# Exploring antibody substitutions against a molybdopterin synthase subunit

The target is the molybdopterin synthase sulfur carrier subunit from Pseudoalteromonas: MNKILFFAQLRERLECENVLIDVSGLSVSELREFLAQKNEHWKTWILDKDVLVAINQTLAAGDSRIESGDEIAMFPPVTGG

The starting antibody Fv, numbered sequentially along each chain, is: VH: EVQLVQSGAEVKKPGASVKVSCKASGYTFTNYILYWVRQAPGQGLEWIGEIWTKVGHTNFNEKFKSRATLTVDTSTSTAYLELSSLRSEDTAVYYCARIGEDTYWGQGTLVTVSS VL: DIQMTQSPSSLSASVGDRVTITCKASQNVKRVLAWFQQKPGKAPKGLIRSASTLESGVPSRFSGSGSGTDFTLTISSLQPEDFATYYCQQDYYTPSTFGQGTKVEIK

A model of the two together, with the target as the first chain:
């Protein structure tokens, strides 16, 4: 089981702070696709736009694998300046 | 035209297993999540679980997790539900459903469990 | 698990009537709420997704509203083909859960 937290404008656009769902075994890239397929309304914000993903508070690459019990944070990239 | 065609009705004894198939056509099979839902006679709808057809990832209602297996065969665009250790209360119509932009349901498969 | 409670459990109405069915979730399910129609001996048919989005091919007399815990399905002018049982479904929490159904009889 995994807890997925949505922050900043992503939380606002998805109208959702978090979900509790088993996504163990998926890569970060696959997670984004999976969530967009579960809720088409989220596709623009989760899949079509850049999203940063952290696994257990450490920024993760798209090919990083999610394990059971991992806490996942998703947030929009912050532009410098 | 999107279609989900399920296997035919089954009669089983308590303790047996059943495997229901759901063949998809008219869309790209790997682009959607499939749900499995059942409906006991005269009762409402009960969600069993889901499978993301692209990679075979599953989530289950805990009630079924120990007895249910969801699989897919992407080469034939077919999803399967296997339910083991059947009991009389498992008598129901079992449906597959594609979720997403529009919802499509299979025609249903009656599974009867009786001694 | 999230309990979905529909009201009424059944109703009778005449052709042309406005029919309202409510669905109450035991916890906030945001807008992740769908409505289905099921006729006797048939599979359910999707009507509304995401609380208010009409599925393709569904007549415009059907509409949905609400968010959070309270949701409504409305049929603005009941037709003879609308006699059926209607279900709501939340899909925000696992397991996804359905309301107990509302049977609409035409009289």

All structures and binding outcomes here are computer predictions, not measurements.

## VH Y32R and VL Y92Q

Do VH Y32R and VL Y92Q make the binder stickier? Yes, it is predicted to be stickier.

The contacts don't explain why. In CDR-H1, Arg32 only grazes target Gln37, as tyrosine did. In CDR-L3, Gln92 gives up tyrosine's packing against target Cys16 and Val19 and its hydrogen bond to the Asn18 backbone. VH Trp52 also lets go of target Gln37. This pair becomes the baseline.

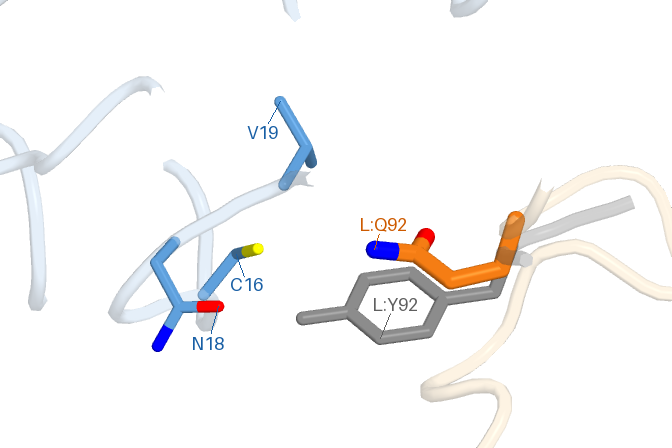
VL Y92Q near target Cys16, Asn18 and Val19, with the old side chain gray, the new one orange and target residues blue. The close-ups each come from a single predicted structure, whose polar contacts are dashed; some don't hold up in repeat predictions, and the text doesn't count them.

## VH W52F, VH K54R and VL R31I

Would VH W52F, VH K54R and VL R31I make binding worse or better? Worse, in the prediction.

In CDR-H2, Trp52 lies across target Leu26, Glu30, Glu33 and Phe34, whereas the smaller Phe52 keeps only Phe34. Arg54 preserves the salt bridge to target Glu33, and VL Ile31 trades a faint touch on Glu15 for packing against His41. Lost coverage may matter, but no substitution can be singled out. The baseline stays.

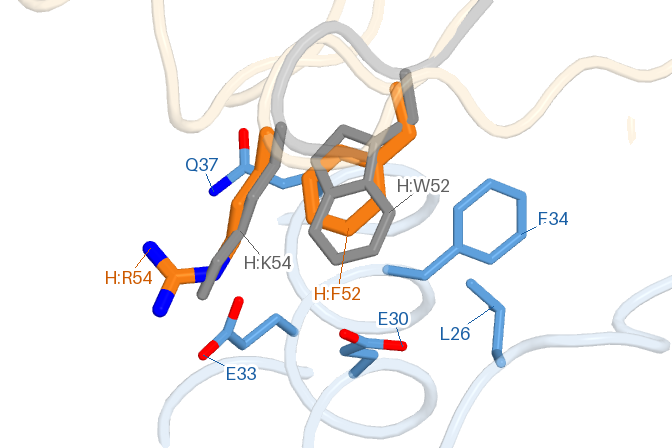
VH W52F and K54R beside target Leu26, Glu30, Glu33, Phe34 and Gln37.

## VH R32Y

Could VH R32Y give a tighter hold? No, the modelled hold is looser.

Either side chain merely brushes target Gln37, and VH Trp52 even regains its packing and hydrogen bond there. Arginine is favored in this background and stays, though the contacts offer no reason.

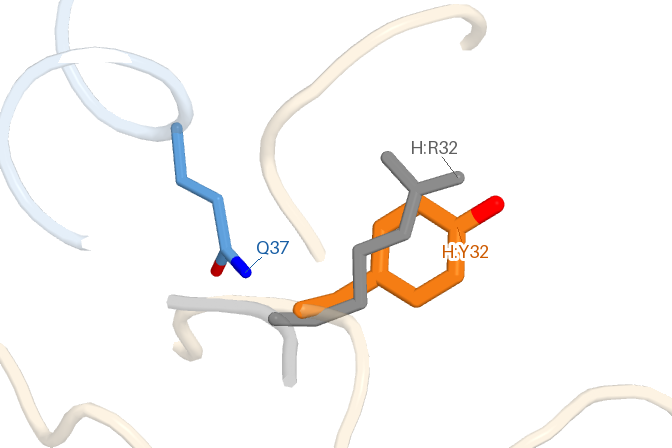
VH R32Y next to target Gln37.

## VH N31D

How does VH N31D affect binding? Negatively, the model predicts.

Asn31 in CDR-H1 skims target Glu33 and Gln37, while Asp31 makes a backbone hydrogen bond with Gln37. A negative charge near Glu33 might offset that bond in this setting. Asn31 remains.

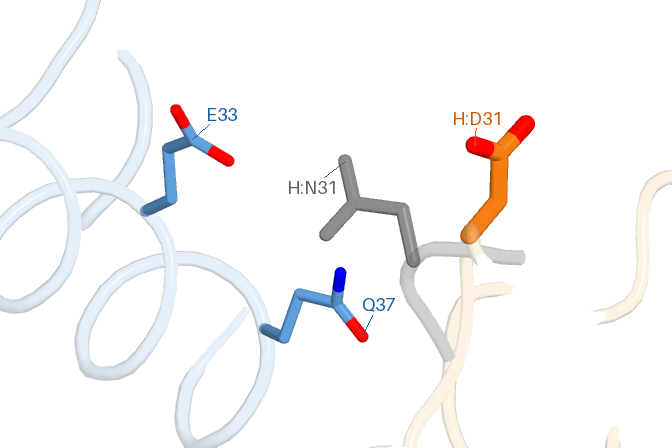
VH N31D near target Glu33 and Gln37.

## VL R31K and VL T94A

Is the candidate with VL R31K and VL T94A worse than the baseline? No, its predicted binding is about equivalent.

Lys31 keeps arginine's positive charge and slight contact with target Glu15. Ala94 loses threonine's marginal contact with target Leu20 and Ile21. Both positions look peripheral here, and neither substitution is kept.

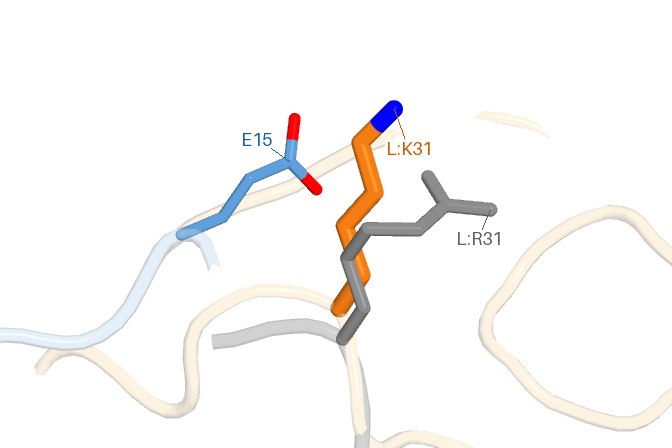
VL R31K beside target Glu15.

## VH N31D and VH V55T

Do VH N31D and VH V55T weaken or strengthen the association? They are expected to weaken it.

Asp31 again bonds with target Gln37, and Thr55 in CDR-H2 settles against Leu26 and Glu30, which valine scarcely reached. VH Ile33 and VH His57 add backbone hydrogen bonds with target Gln37 and Ser24, respectively. Since N31D also loses alone, Thr55 need not be at fault. The baseline holds.

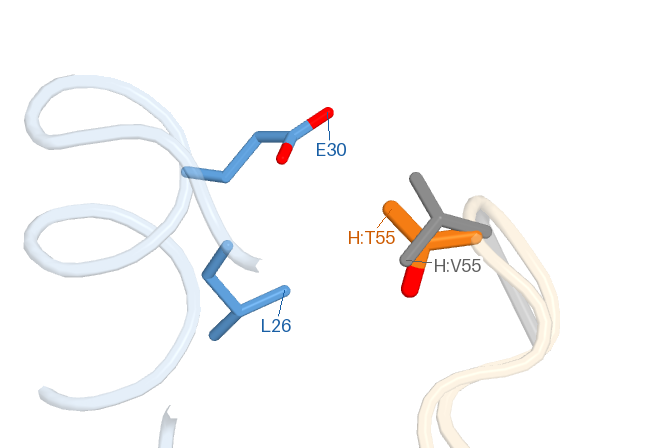
VH V55T near target Leu26 and Glu30.

## VL Q92L

Does VL Q92L make the binder stickier? No, it is predicted to be about equally sticky.

Unlike the loosely placed glutamine, leucine nestles against the target's hydrophobic Val19 and Trp42, and VL Tyr93 gains packing on Val19 and Leu20. The chemistry looks suitable but brings no computed benefit, so Gln92 stays.

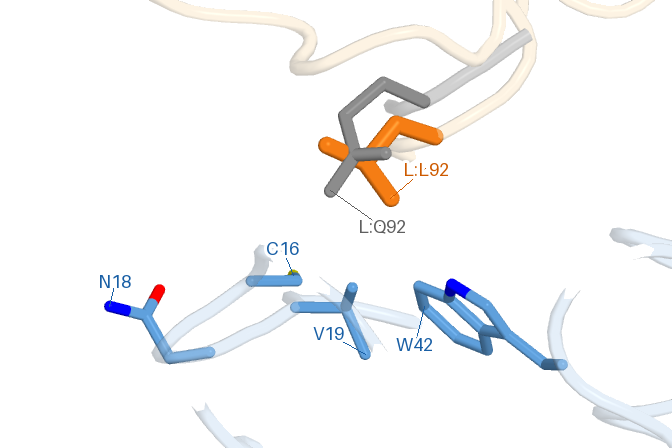
VL Q92L among target Cys16, Asn18, Val19 and Trp42.

## VH N31K and VH E101D

Would VH N31K and VH E101D make binding worse or better? Far worse, according to the model.

Lys31 hardly reaches target Gln37. In CDR-H3, Glu101 only skirts target Glu40, but Asp101 puts its negative charge close to that acid. Repulsion is a plausible cause, although the lysine may contribute. Both are dropped.

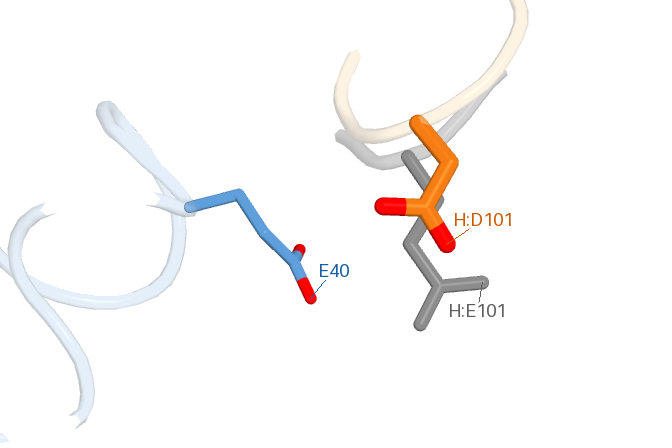
VH E101D next to target Glu40.

## VH N31D, VH R32Y and VH W52F

Could VH N31D, R32Y and W52F together give a tighter hold? Yes, the predicted hold is tighter.

Phe52 now covers all of tryptophan's patch (target Leu26, Glu30, Glu33 and Phe34) plus Gln37. Tyr32 still just brushes Gln37, but VH Thr30, Asp31 and Ile33 gain backbone hydrogen bonds with it. VH Lys54 adds packing on target Glu33, while VH His57 loses it on Phe34.

Each substitution has appeared in a losing candidate, so their value seems to depend on context. Perhaps together they seat CDR-H1 and CDR-H2 better on the target helix. This is the new baseline.

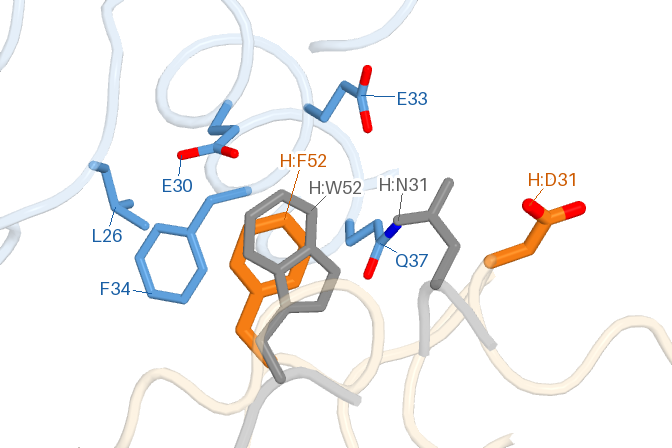
VH W52F and N31D beside target Leu26, Glu30, Glu33, Phe34 and Gln37.

## VH F52Y and VH G100L

How do VH F52Y and VH G100L affect binding? The predicted effect is negative.

Tyr52 hydrogen-bonds to target Glu33 and the Glu30 backbone but stops packing on Glu33. Leu100 in CDR-H3 presses against target Gln37, Asn39 and Glu40, where glycine only grazed Glu40. Burying a hydroxyl, or covering polar residues with leucine, could cost more than the contacts return. Neither is adopted.

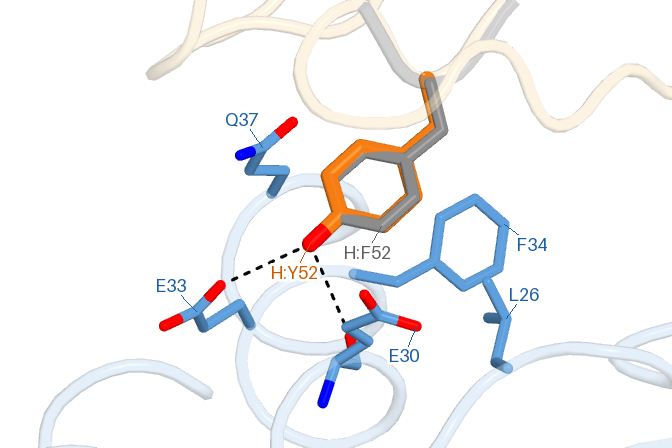
VH F52Y near target Leu26, Glu30, Glu33, Phe34 and Gln37.

## VH I33F

Is the VH I33F candidate worse than the baseline? Yes, its computed binding is worse.

Like isoleucine, the ring rests on target Phe34, Gln37 and Lys38, but the backbone hydrogen bond with Gln37 disappears. So do VH Phe52's packing on target Glu30 and the salt bridges from VL Arg31 to Glu15 and VL Asp91 to Lys38. The extra bulk probably shifts the whole fit. Ile33 stays.

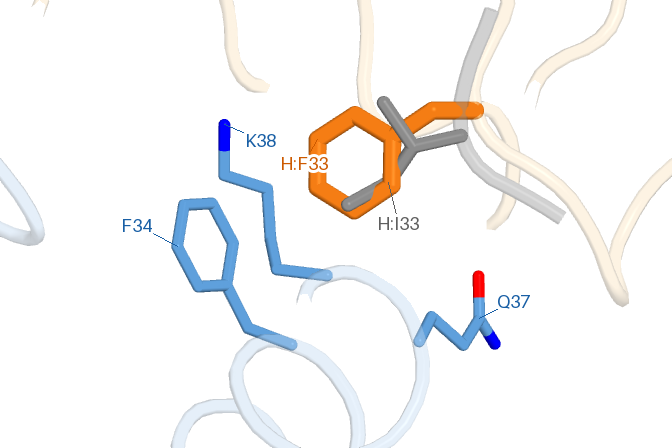
VH I33F against target Phe34, Gln37 and Lys38.

## VH V55T

Does VH V55T weaken or strengthen the association? It is predicted to strengthen it.

Val55 packs against target Glu30, whereas Thr55 also reaches Leu26, and VH Tyr32 gains a backbone hydrogen bond with Gln37. Threonine keeps valine's branched shape but adds a hydroxyl, which may suit a spot that is part greasy, part charged. Here the substitution earns the credit alone and joins the baseline.

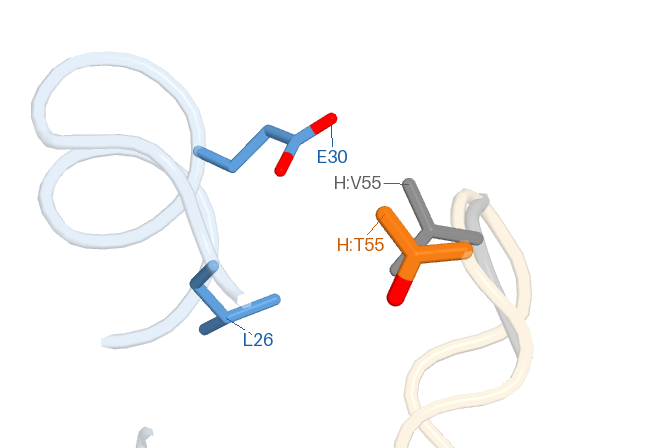
VH V55T beside target Leu26 and Glu30.

## VL Q92L on the updated baseline

Does VL Q92L make this version stickier? No, less sticky in the prediction.

Leucine again meets target Val19 and Trp42, but VH Thr30 and Tyr32 lose their backbone hydrogen bonds with target Gln37. A gain under VL may come at the expense of VH's seating. Gln92 is retained.

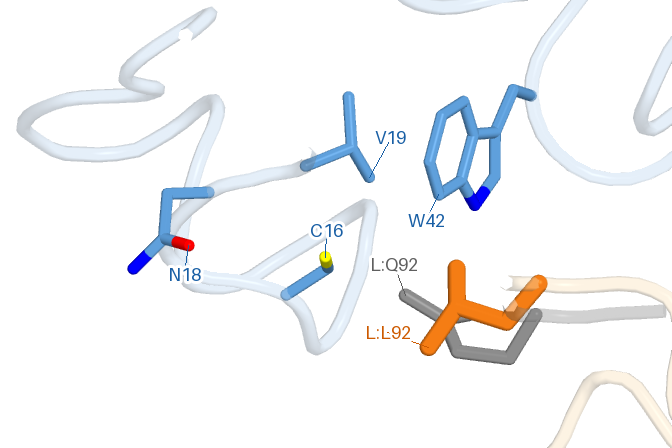
VL Q92L near target Cys16, Asn18, Val19 and Trp42.

## VH F52W, VH N59R and VH G100N

Would VH F52W, N59R and G100N make binding worse or better? Predicted binding is far worse.

The model cannot place this candidate reliably, so its contacts are unknown. All three substitutions add bulk: at Phe52's helix patch, at Asn59 near target Ile21, Asp22 and Phe34, and at Gly100 near Glu40. Crowding is possible but unproven. The baseline stands.

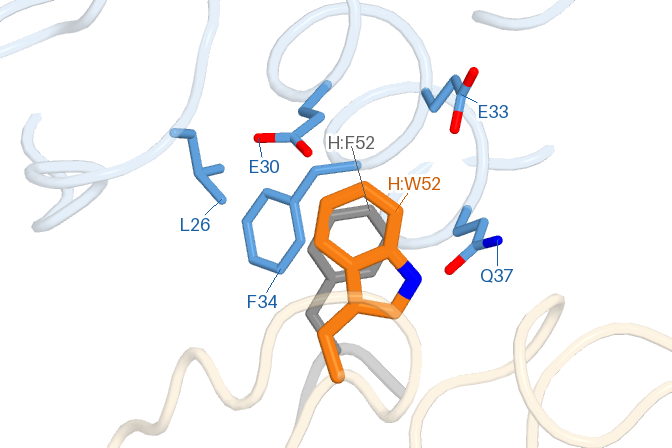
VH F52W with target Leu26, Glu30, Glu33, Phe34 and Gln37.

## VH F52L, VL D91E and VL Q92R

Could VH F52L, VL D91E and VL Q92R give a tighter hold? No, the expected hold is far looser.

Again, no trustworthy binding arrangement emerges. The substitutions remove the ring covering the helix, lengthen the acid paired with target Lys38, and put a charge near Val19. Any could be responsible, and none is kept.

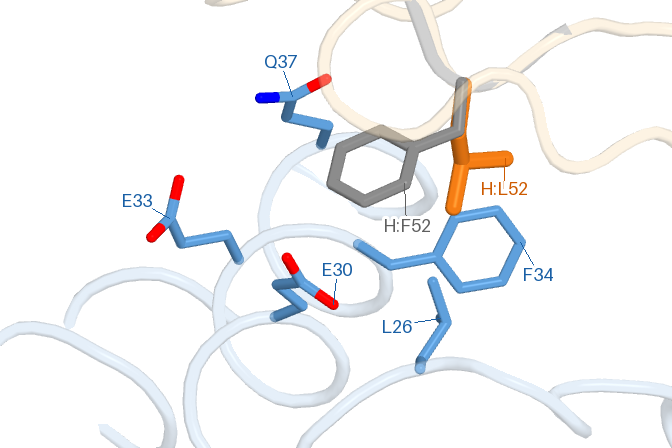
VH F52L laid onto the baseline's pose, beside target Leu26, Glu30, Glu33, Phe34 and Gln37.

## The resulting design

The best design carries VH N31D, W52F and V55T plus VL Y92Q. It is predicted to bind far better than the start, with a confidently modelled interface.

Its sequence is: VH: EVQLVQSGAEVKKPGASVKVSCKASGYTFTDYILYWVRQAPGQGLEWIGEIFTKTGHTNFNEKFKSRATLTVDTSTSTAYLELSSLRSEDTAVYYCARIGEDTYWGQGTLVTVSS VL: DIQMTQSPSSLSASVGDRVTITCKASQNVKRVLAWFQQKPGKAPKGLIRSASTLESGVPSRFSGSGSGTDFTLTISSLQPEDFATYYCQQDQYTPSTFGQGTKVEIK

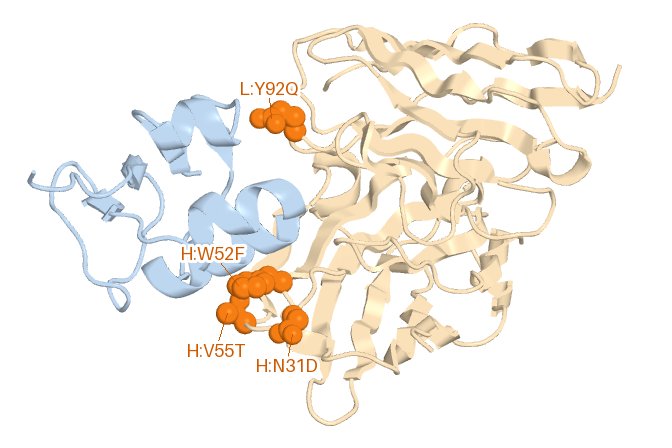
The final complex, with the target pale blue, the binder pale orange and side chains that differ from the start as orange spheres.

## What this target wants

The predictions favor a close fit along the target's helical face. VH Thr30, Asp31, Tyr32 and Ile33 make backbone hydrogen bonds with target Gln37, and Ile33 suits its spot better than a bulky ring. The patch around target Leu26, Glu30 and Phe34 favors phenylalanine at VH 52, when accompanied by Asp31 and Tyr32, and a small polar threonine at VH 55. VH His57 holds the neighboring target loop at Asp22.

Charges are matched around this core. Target Lys38 takes acids at VH 50 and VL 91, plus a hydrogen bond from VH Tyr35. Target Glu33, Glu15 and Glu40 pair with basic side chains at VH 54, VL 31 and VL 49, respectively, and VL Ser50 hydrogen-bonds to Glu40 and His41.

The predictions discourage leucine at VL 92 and, less conclusively, an acid close to target Glu40 or added bulk at VH 100. More contacts alone do not ensure better predicted binding, and a substitution that loses in one background can win in another.